# Shaping a minibinder's interface with galactose oxidase

The target is galactose oxidase from Alteromonadaceae, possibly a single domain of it: MFNSKEQINCSKQVANAWRESHVCNWNKSGAVITYMGNVTGWRDAVRHPQDYCPGCLAFTANGEIWETIGGNDQHGANAWRLISSDVGGDA

The starting design is a 92-residue minibinder: SLYKELIKKAIKAVEKEPHYSEKTKKEAVELLKELAGISSLYEGVKEIVKLFAKKFDIPVSVLDNMKKAFLEKYSEKEFEEVIKEGLKEAAQ

Predicted structure:
Amino acid sequence: MFNSKEQINCSKQVANAWRESHVCNWNKSGAVITYMGNVTGWRDAVRHPQDYCPGCLAFTANGEIWETIGGNDQHGANAWRLISSDVGGDA
Amino acid sequence: SLYKELIKKAIKAVEKEPHYSEKTKKEAVELLKELAGISSLYEGVKEIVKLFAKKFDIPVSVLDNMKKAFLEKYSEKEFEEVIKEGLKEAAQ
Repeated sequence: MFNSKEQINCSKQVANAWRESHVCNWNKSGAVITYMGNVTGWRDAVRHPQDYCPGCLAFTANGEIWETIGGNDQHGANAWRLISSDVGGDA
Repeated sequence: SLYKELIKKAIKAVEKEPHYSEKTKKEAVELLKELAGISSLYEGVKEIVKLFAKKFDIPVSVLDNMKKAFLEKYSEKEFEEVIKEGLKEAAQ
């Protein structure tokens, strides 16, 4: 795992703040991408892990958290791994 | 032009994107070079949004540069519209 629980929680906060600061479709859809605790981008869906360095996080509008794992900075990560889902748990 | 300066700034921003693999940086830079031929700031920004959303992601650094350049000529409401148009086209 490239991100600690604390790093994931901090990244979630900045991702949520980013969505709230924008008025178009960003706050209801897609995935906010963070890297090393900063919002770096937005995408329509979690895919193409090879686009990213290992250790990126993606925060989907439906509450999923994904992390890029494996690979390297030159060719990109091997996979997106689901590390949390907010869809079925307690608040 | 505003658009050609935007392309130069966007290329520099992409080269520094810490979350992109080096392969993706090169691909995104080449895409921006191909888009430099568009003559309209409005159509250029729309095309950048469309193709980045479709092929990679939309980096915050590129989005910030687009907004800065776009607002020299257009309103904030028009910026939100051009983003929506680009995203709608990417979803096809």

The site combines a target strand running from Val39 to Arg43, aromatic residues including Trp26, Trp42 and Tyr52, and the surface around Asp51 and Gln74. Every structure and effect here comes from comparing computed models of the interface, not from measurement.

Each step substitutes binder residues in the working design, the best so far, and is judged against it.

## Around the target's Arg43 and Trp26

Problem 1. Would K55E/K84E be a predicted gain or loss for binding?

Solution. A gain. Binder Glu55 keeps the backbone hydrogen bond to target Arg43, Glu84 grazes target Trp26, and binder Tyr20 now meets target Tyr52. Negative charge may suit the arginine's surroundings better than lysine does, although no salt bridge appears. Both substitutions enter the working design.

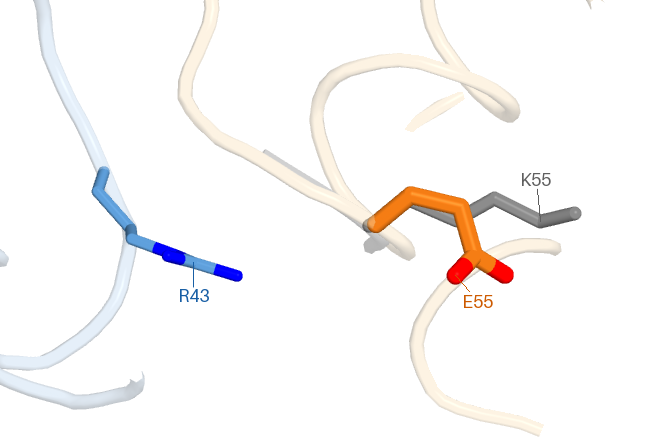
K55E beside target Arg43, with the old side chain gray, the new one orange and target residues blue. Only one of the repeated predictions is pictured each time, with dashes for its possible hydrogen bonds; only those that persist from model to model count as bonds in the text.

Problem 2. What is the predicted net effect of A53R/D57E/E80L?

Solution. A large loss. Binder Arg53 forms a salt bridge with target Asp44 but approaches the like-charged Arg47. Binder Glu57 hydrogen-bonds to target Tyr52 while leaving Ile33, and Leu80 loses target Cys24. The new polar bonds apparently cannot repay the lost packing.

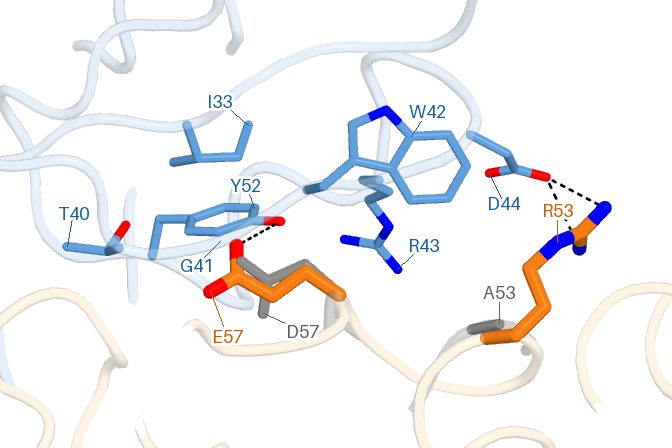
D57E and A53R near target Ile33, Arg43, Asp44 and Tyr52.

Problem 3. Is binding expected to get worse or better with L31M/K68E/I83M?

Solution. Most likely neither. Binder positions 31 and 68 make no lasting target contact, and Met83 rests against target Trp26 as isoleucine does, plausibly a like-for-like hydrophobic exchange. The working design stays.

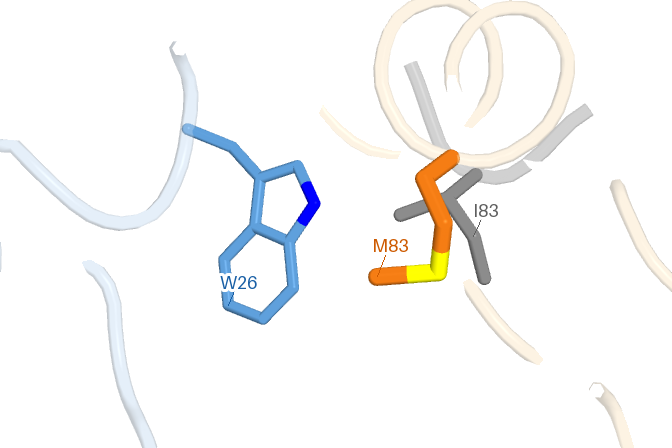
I83M against target Trp26.

Problem 4. Would E17D/N65L/L87I be a modelled gain or loss?

Solution. A gain. Binder Ile87, in helix 5, touches target Trp26 and Trp42 just as leucine does. Neither Asp17 nor Leu65 holds a target contact, though binder His19 now reaches target Cys56. The contacts do not show which substitution helps; all three are carried forward.

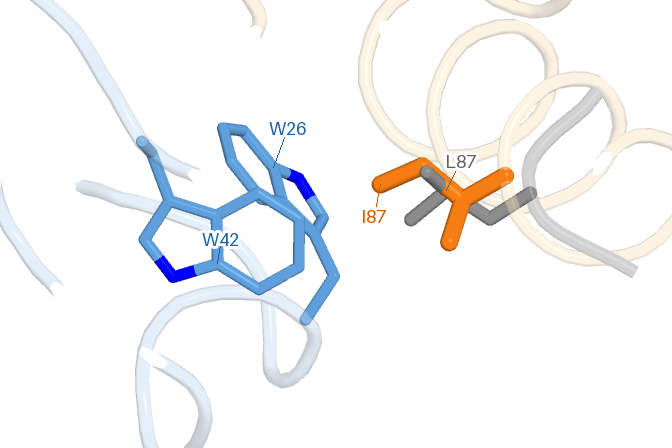
L87I beside target Trp26 and Trp42.

## Along the target's Val39 to Arg43 strand

Problem 5. What net effect on binding is computed for E55K/D57W?

Solution. A large loss. Binder Lys55 retains the backbone bond to target Arg43. In the adjacent binder loop, Trp57 touches only Arg43, whereas aspartate also fits against target Ile33 and Tyr52. The bulky ring may not suit that space.

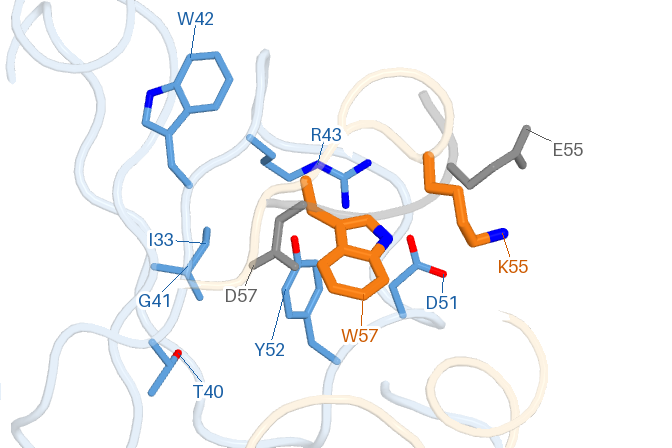
D57W and E55K near target Ile33, Arg43 and Tyr52.

Problem 6. Does predicted binding worsen or improve with D57A/V60A/E80I?

Solution. It most likely worsens greatly. Binder Ala57 loses target Ile33, Ala60 loses target Trp18, and binder Phe56 no longer bonds to target Arg43. Ile80 adds target Val23, but trimming the other side chains probably leaves gaps.

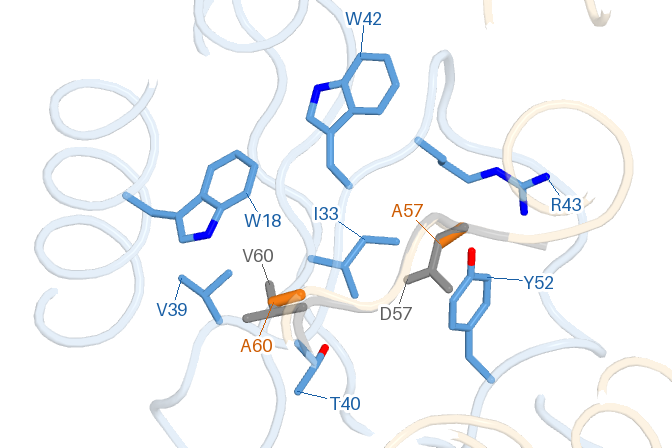
D57A and V60A near target Trp18, Ile33, Val39 and Thr40.

Problem 7. Is E55K/I83M/I87L a gain or a loss in the model?

Solution. A loss. Each substituted residue keeps its partners, yet binder His19 leaves target Cys56 and binder Tyr20 leaves target Tyr52. Since I83M belongs to a neutral step, the reversions at 55 and 87 are likelier causes.

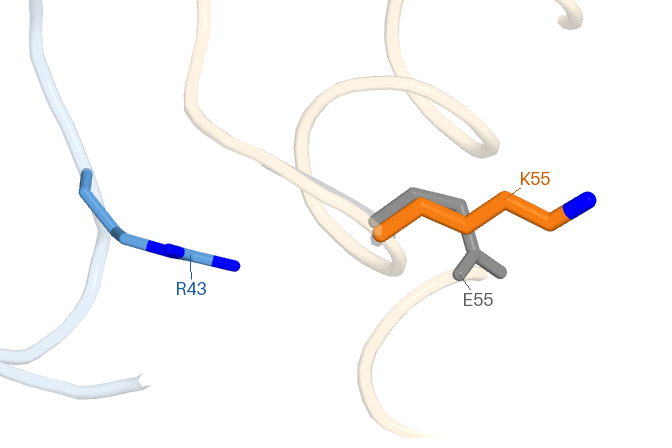
E55K beside target Arg43.

## The target's Asp51, Gln74 and Trp42

Problem 8. What net effect is expected from S21M/D57Q?

Solution. A large loss. Binder Met21 touches a broad patch but gives up serine's hydrogen bond to the target Gln50 backbone. Binder Glu22 and Lys23 lose their backbone bonds to target Asp73 and Gln74, suggesting that methionine pries these segments apart. Binder Gln57 bonds to target Thr40 but leaves Tyr52.

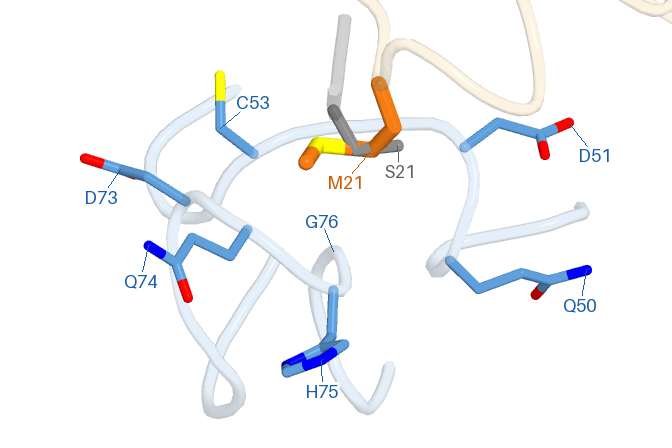
S21M among target Gln50, Asp51, Asp73 and Gln74.

Problem 9. Should E22N/I58M make modelled binding worse or better?

Solution. Much worse, most likely. Binder Asn22 adds a hydrogen bond to target Gln74. Met58 keeps its backbone bond to target Trp42 but stops nestling against it, and binder Tyr20 loses target Tyr52. Branched isoleucine may fit the tryptophan better than flexible methionine.

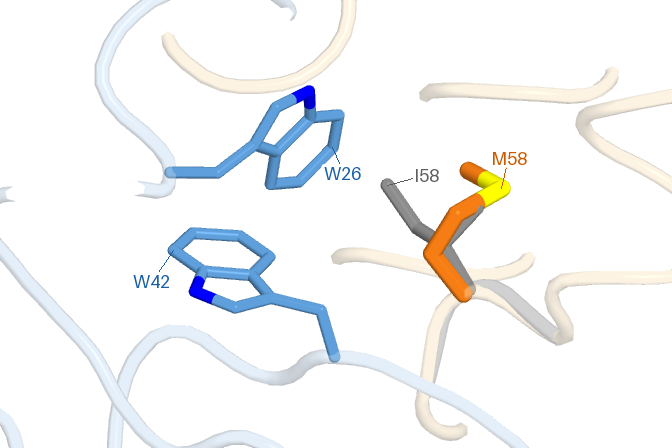
I58M near target Trp26 and Trp42.

Problem 10. Would T24Y/E55N/I58M be a computed gain or loss?

Solution. A large loss. Binder Tyr24 cannot reproduce threonine's hydrogen bond to the target Asp51 backbone, and Met58 again loses its packing with target Trp42. Binder Asn55 still bonds to target Arg43 but carries no charge. Any of these may contribute.

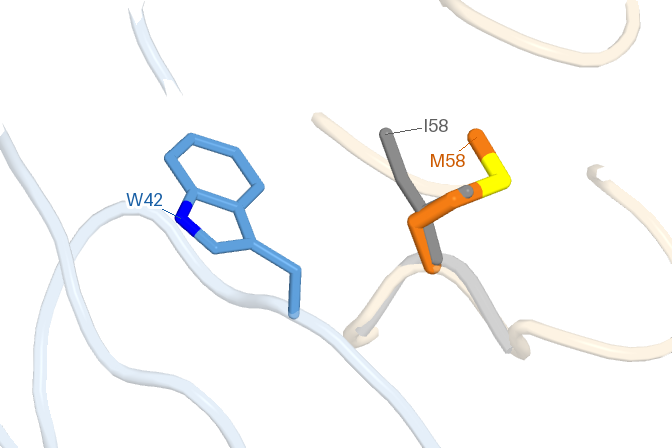
I58M beside target Trp42.

## Loops facing the target's Tyr35, Gln50 and Tyr52

Problem 11. What is the predicted net effect of H19I/D57P?

Solution. A large loss. Binder Ile19 picks up target Ile33 but surrenders Tyr35 and Cys56. Binder Pro57 loses target Ile33, and its neighbor Phe56 loses the bond to target Arg43, perhaps because proline constrains the loop.

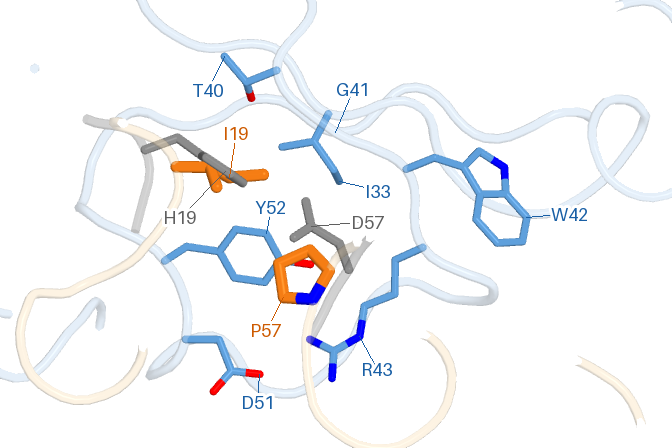
H19I and D57P near target Ile33, Thr40, Arg43 and Tyr52.

Problem 12. Is binding expected to get worse or better with P18I/D57S?

Solution. Probably much worse. Binder Ile18 preserves proline's contact with target Tyr35, but Ser57 misses target Ile33 and binder Ile58 no longer leans on target Trp42. Either substitution could unsettle its loop.

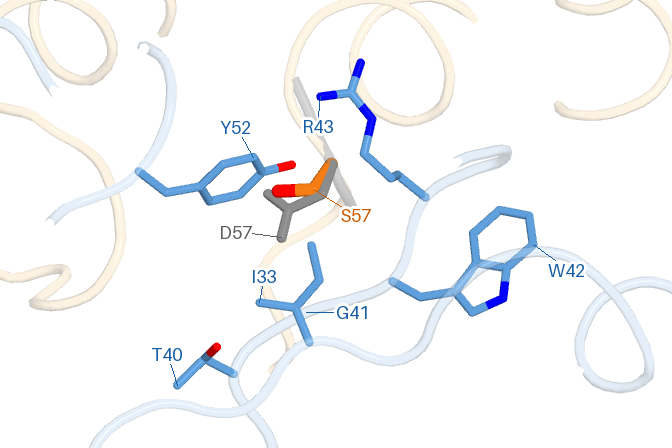
D57S near target Ile33, Trp42, Arg43 and Tyr52.

Problem 13. Would S21E/F56Q/E80K be a modelled gain or loss?

Solution. A large loss. The variant cannot be placed reliably on the target, so its contacts are unknown. Glutamate at binder position 21 might crowd serine's spot near the acidic target Asp51 and Asp73, but that is conjecture.

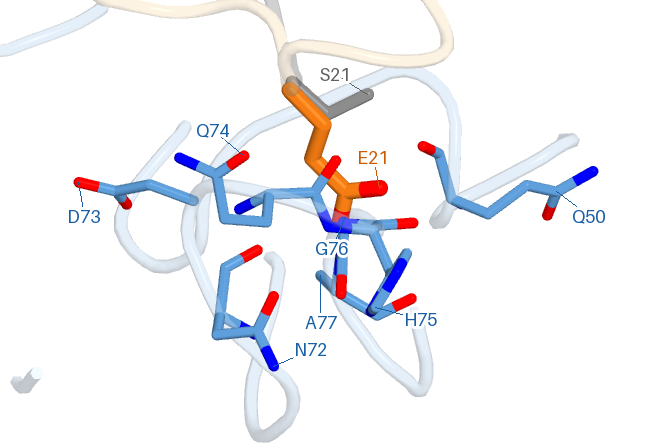
S21E near target Gln50, Asp73 and Gln74, with the variant laid onto the earlier design's pose.

## The target's Arg43 and its neighbors

Problem 14. What net effect is computed for G37K/E55K?

Solution. A net loss. Binder position 37 stays off the interface, and Lys55 keeps the backbone bond to target Arg43. As in step 7, binder His19 loses target Cys56 and binder Tyr20 loses target Tyr52. The repetition implicates lysine at 55 without isolating it.

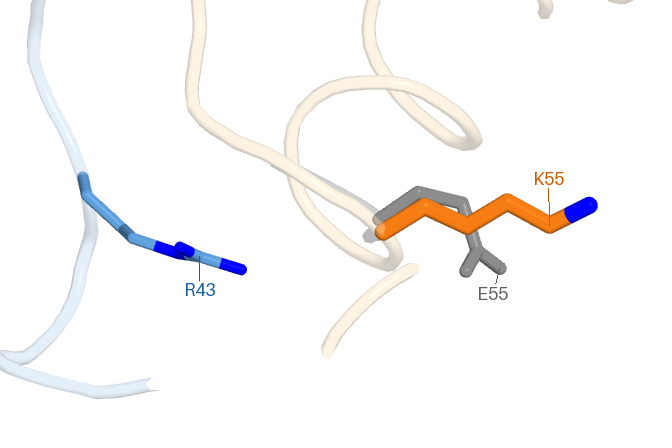
E55K next to target Arg43.

Problem 15. Does predicted binding worsen or improve with D57E/E80T/I87L?

Solution. It most likely worsens greatly. Binder Glu57 keeps aspartate's partners, adds target Gly41 and hydrogen-bonds to target Tyr52, while Thr80 and Leu87 keep their contacts. Binder Tyr20 loses target Tyr52, but the contacts hardly explain so large a drop.

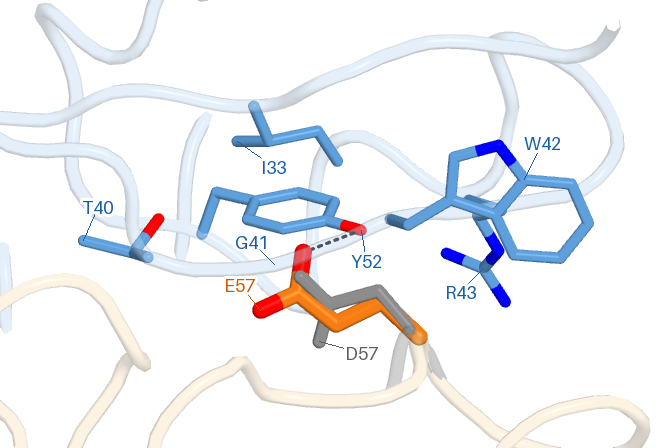
D57E near target Ile33, Gly41, Arg43 and Tyr52.

Problem 16. Is A53V/F56W/I83G a gain or a loss in the model?

Solution. A large loss. Binder Val53 gains contact with target Asp44 and a backbone bond to Arg47, and binder Trp56 reaches target Asp51. Gly83, however, only brushes target Trp26. Glycine removes a hydrophobic side chain and tends to weaken helices, which may outweigh the additions.

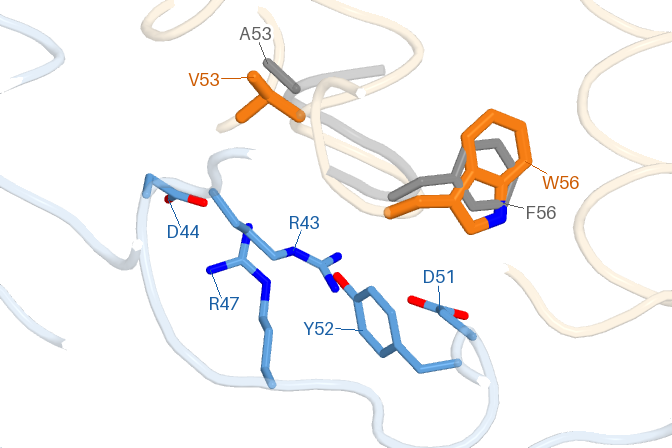
F56W and A53V near target Arg43, Asp44, Arg47 and Asp51.

## The target's Asp73 and Asp51

Problem 17. What net effect is expected from E22K/E55K/I87L?

Solution. A net loss. Binder Lys22 keeps the contacts with target Asp73 and Gln74 but forms no salt bridge. Lys55 and Leu87 also keep their partners. The His19 and Tyr20 contacts lost in step 7 vanish again, so these shared reversions may suffice to explain the result.

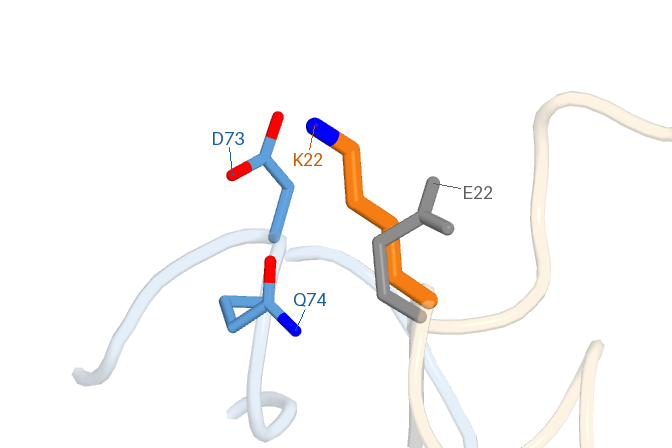
E22K beside target Asp73 and Gln74.

Problem 18. Should T24E/F56L make modelled binding worse or better?

Solution. Much worse, most likely. Binder Glu24 forfeits the hydrogen bond to the target Asp51 backbone and brings a like charge near that aspartate, a probable repulsion. Binder Leu56 keeps its bond to target Arg43 and also touches Asp51.

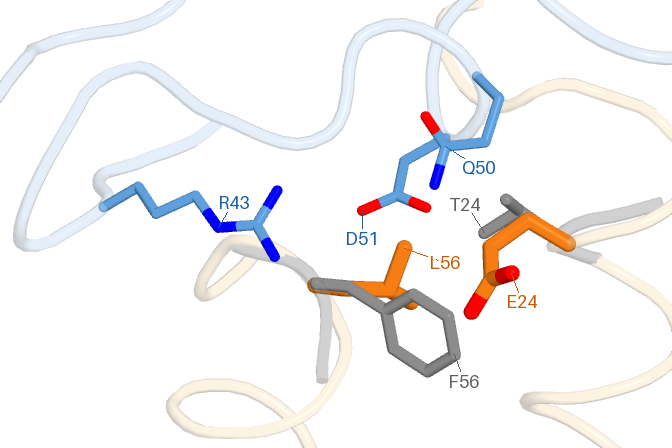
F56L and T24E near target Arg43, Gln50 and Asp51.

Problem 19. Would T24N/F56N/D57V be a predicted gain or loss?

Solution. A large loss. Binder Asn24 preserves threonine's contacts, but Asn56 loses target Arg43, Val57 loses target Ile33, and binder Ile58 detaches from target Trp42. The binder loop appears to peel away from the strand.

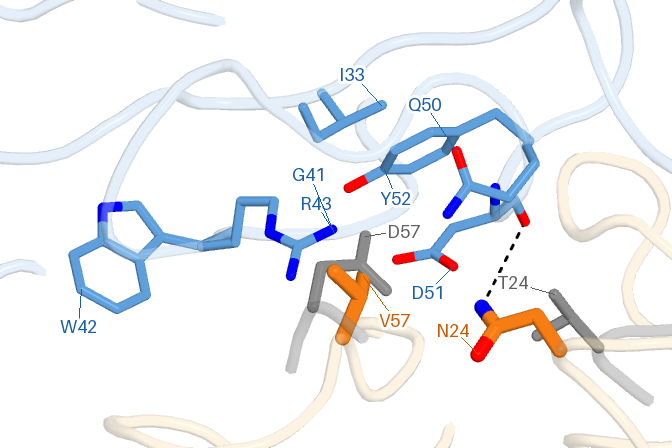
D57V and T24N near target Ile33, Trp42, Arg43 and Asp51.

## The whole interface

The best design is the working design from step 4, carrying E17D/K55E/N65L/K84E/L87I. It is predicted to bind far better than the start, with a confidently modelled interface.

Its sequence is: SLYKELIKKAIKAVEKDPHYSEKTKKEAVELLKELAGISSLYEGVKEIVKLFAKEFDIPVSVLDLMKKAFLEKYSEKEFEEVIEEGIKEAAQ

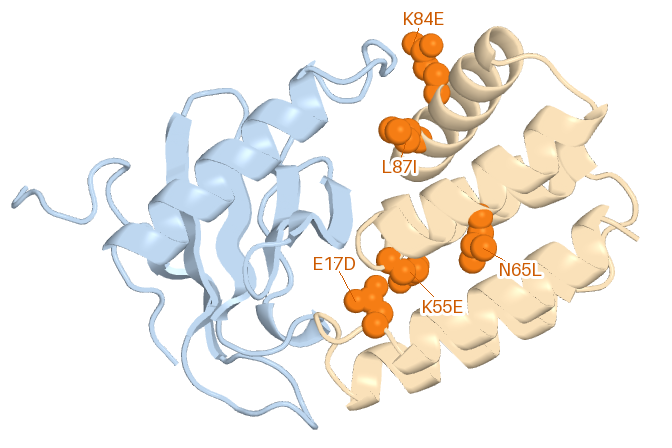
The final complex, with the target pale blue, the binder pale orange and side chains that differ from the start as orange spheres.

The predictions favor a binder whose residues 55 to 60 follow the target strand, making backbone bonds to target Thr40, Trp42 and Arg43. Within this binder stretch they favor acidic Glu55, aromatic Phe56, compact Asp57 and branched Ile58 and Val60. Every variant replacing Asp57 fares far worse, although each carries other substitutions too.

Across binder residues 18 to 24, the models favor the rings of His19 and Tyr20 against target Tyr52, and small hydroxyl-bearing Ser21 and Thr24 bonding to the backbone of target Gln50 and Asp51. That leaves binder positions 22 and 23 room for backbone bonds to target Asp73 and Gln74. Hydrophobic side chains at binder positions 83 and 87 cover the target's Trp26 and Trp42 patch, with isoleucine at both in the best design.

The predictions argue against lysine at binder position 55, bulk or negative charge at 21 and 24, methionine at 58 and glycine at 83, and against trading the established fit for extra contacts.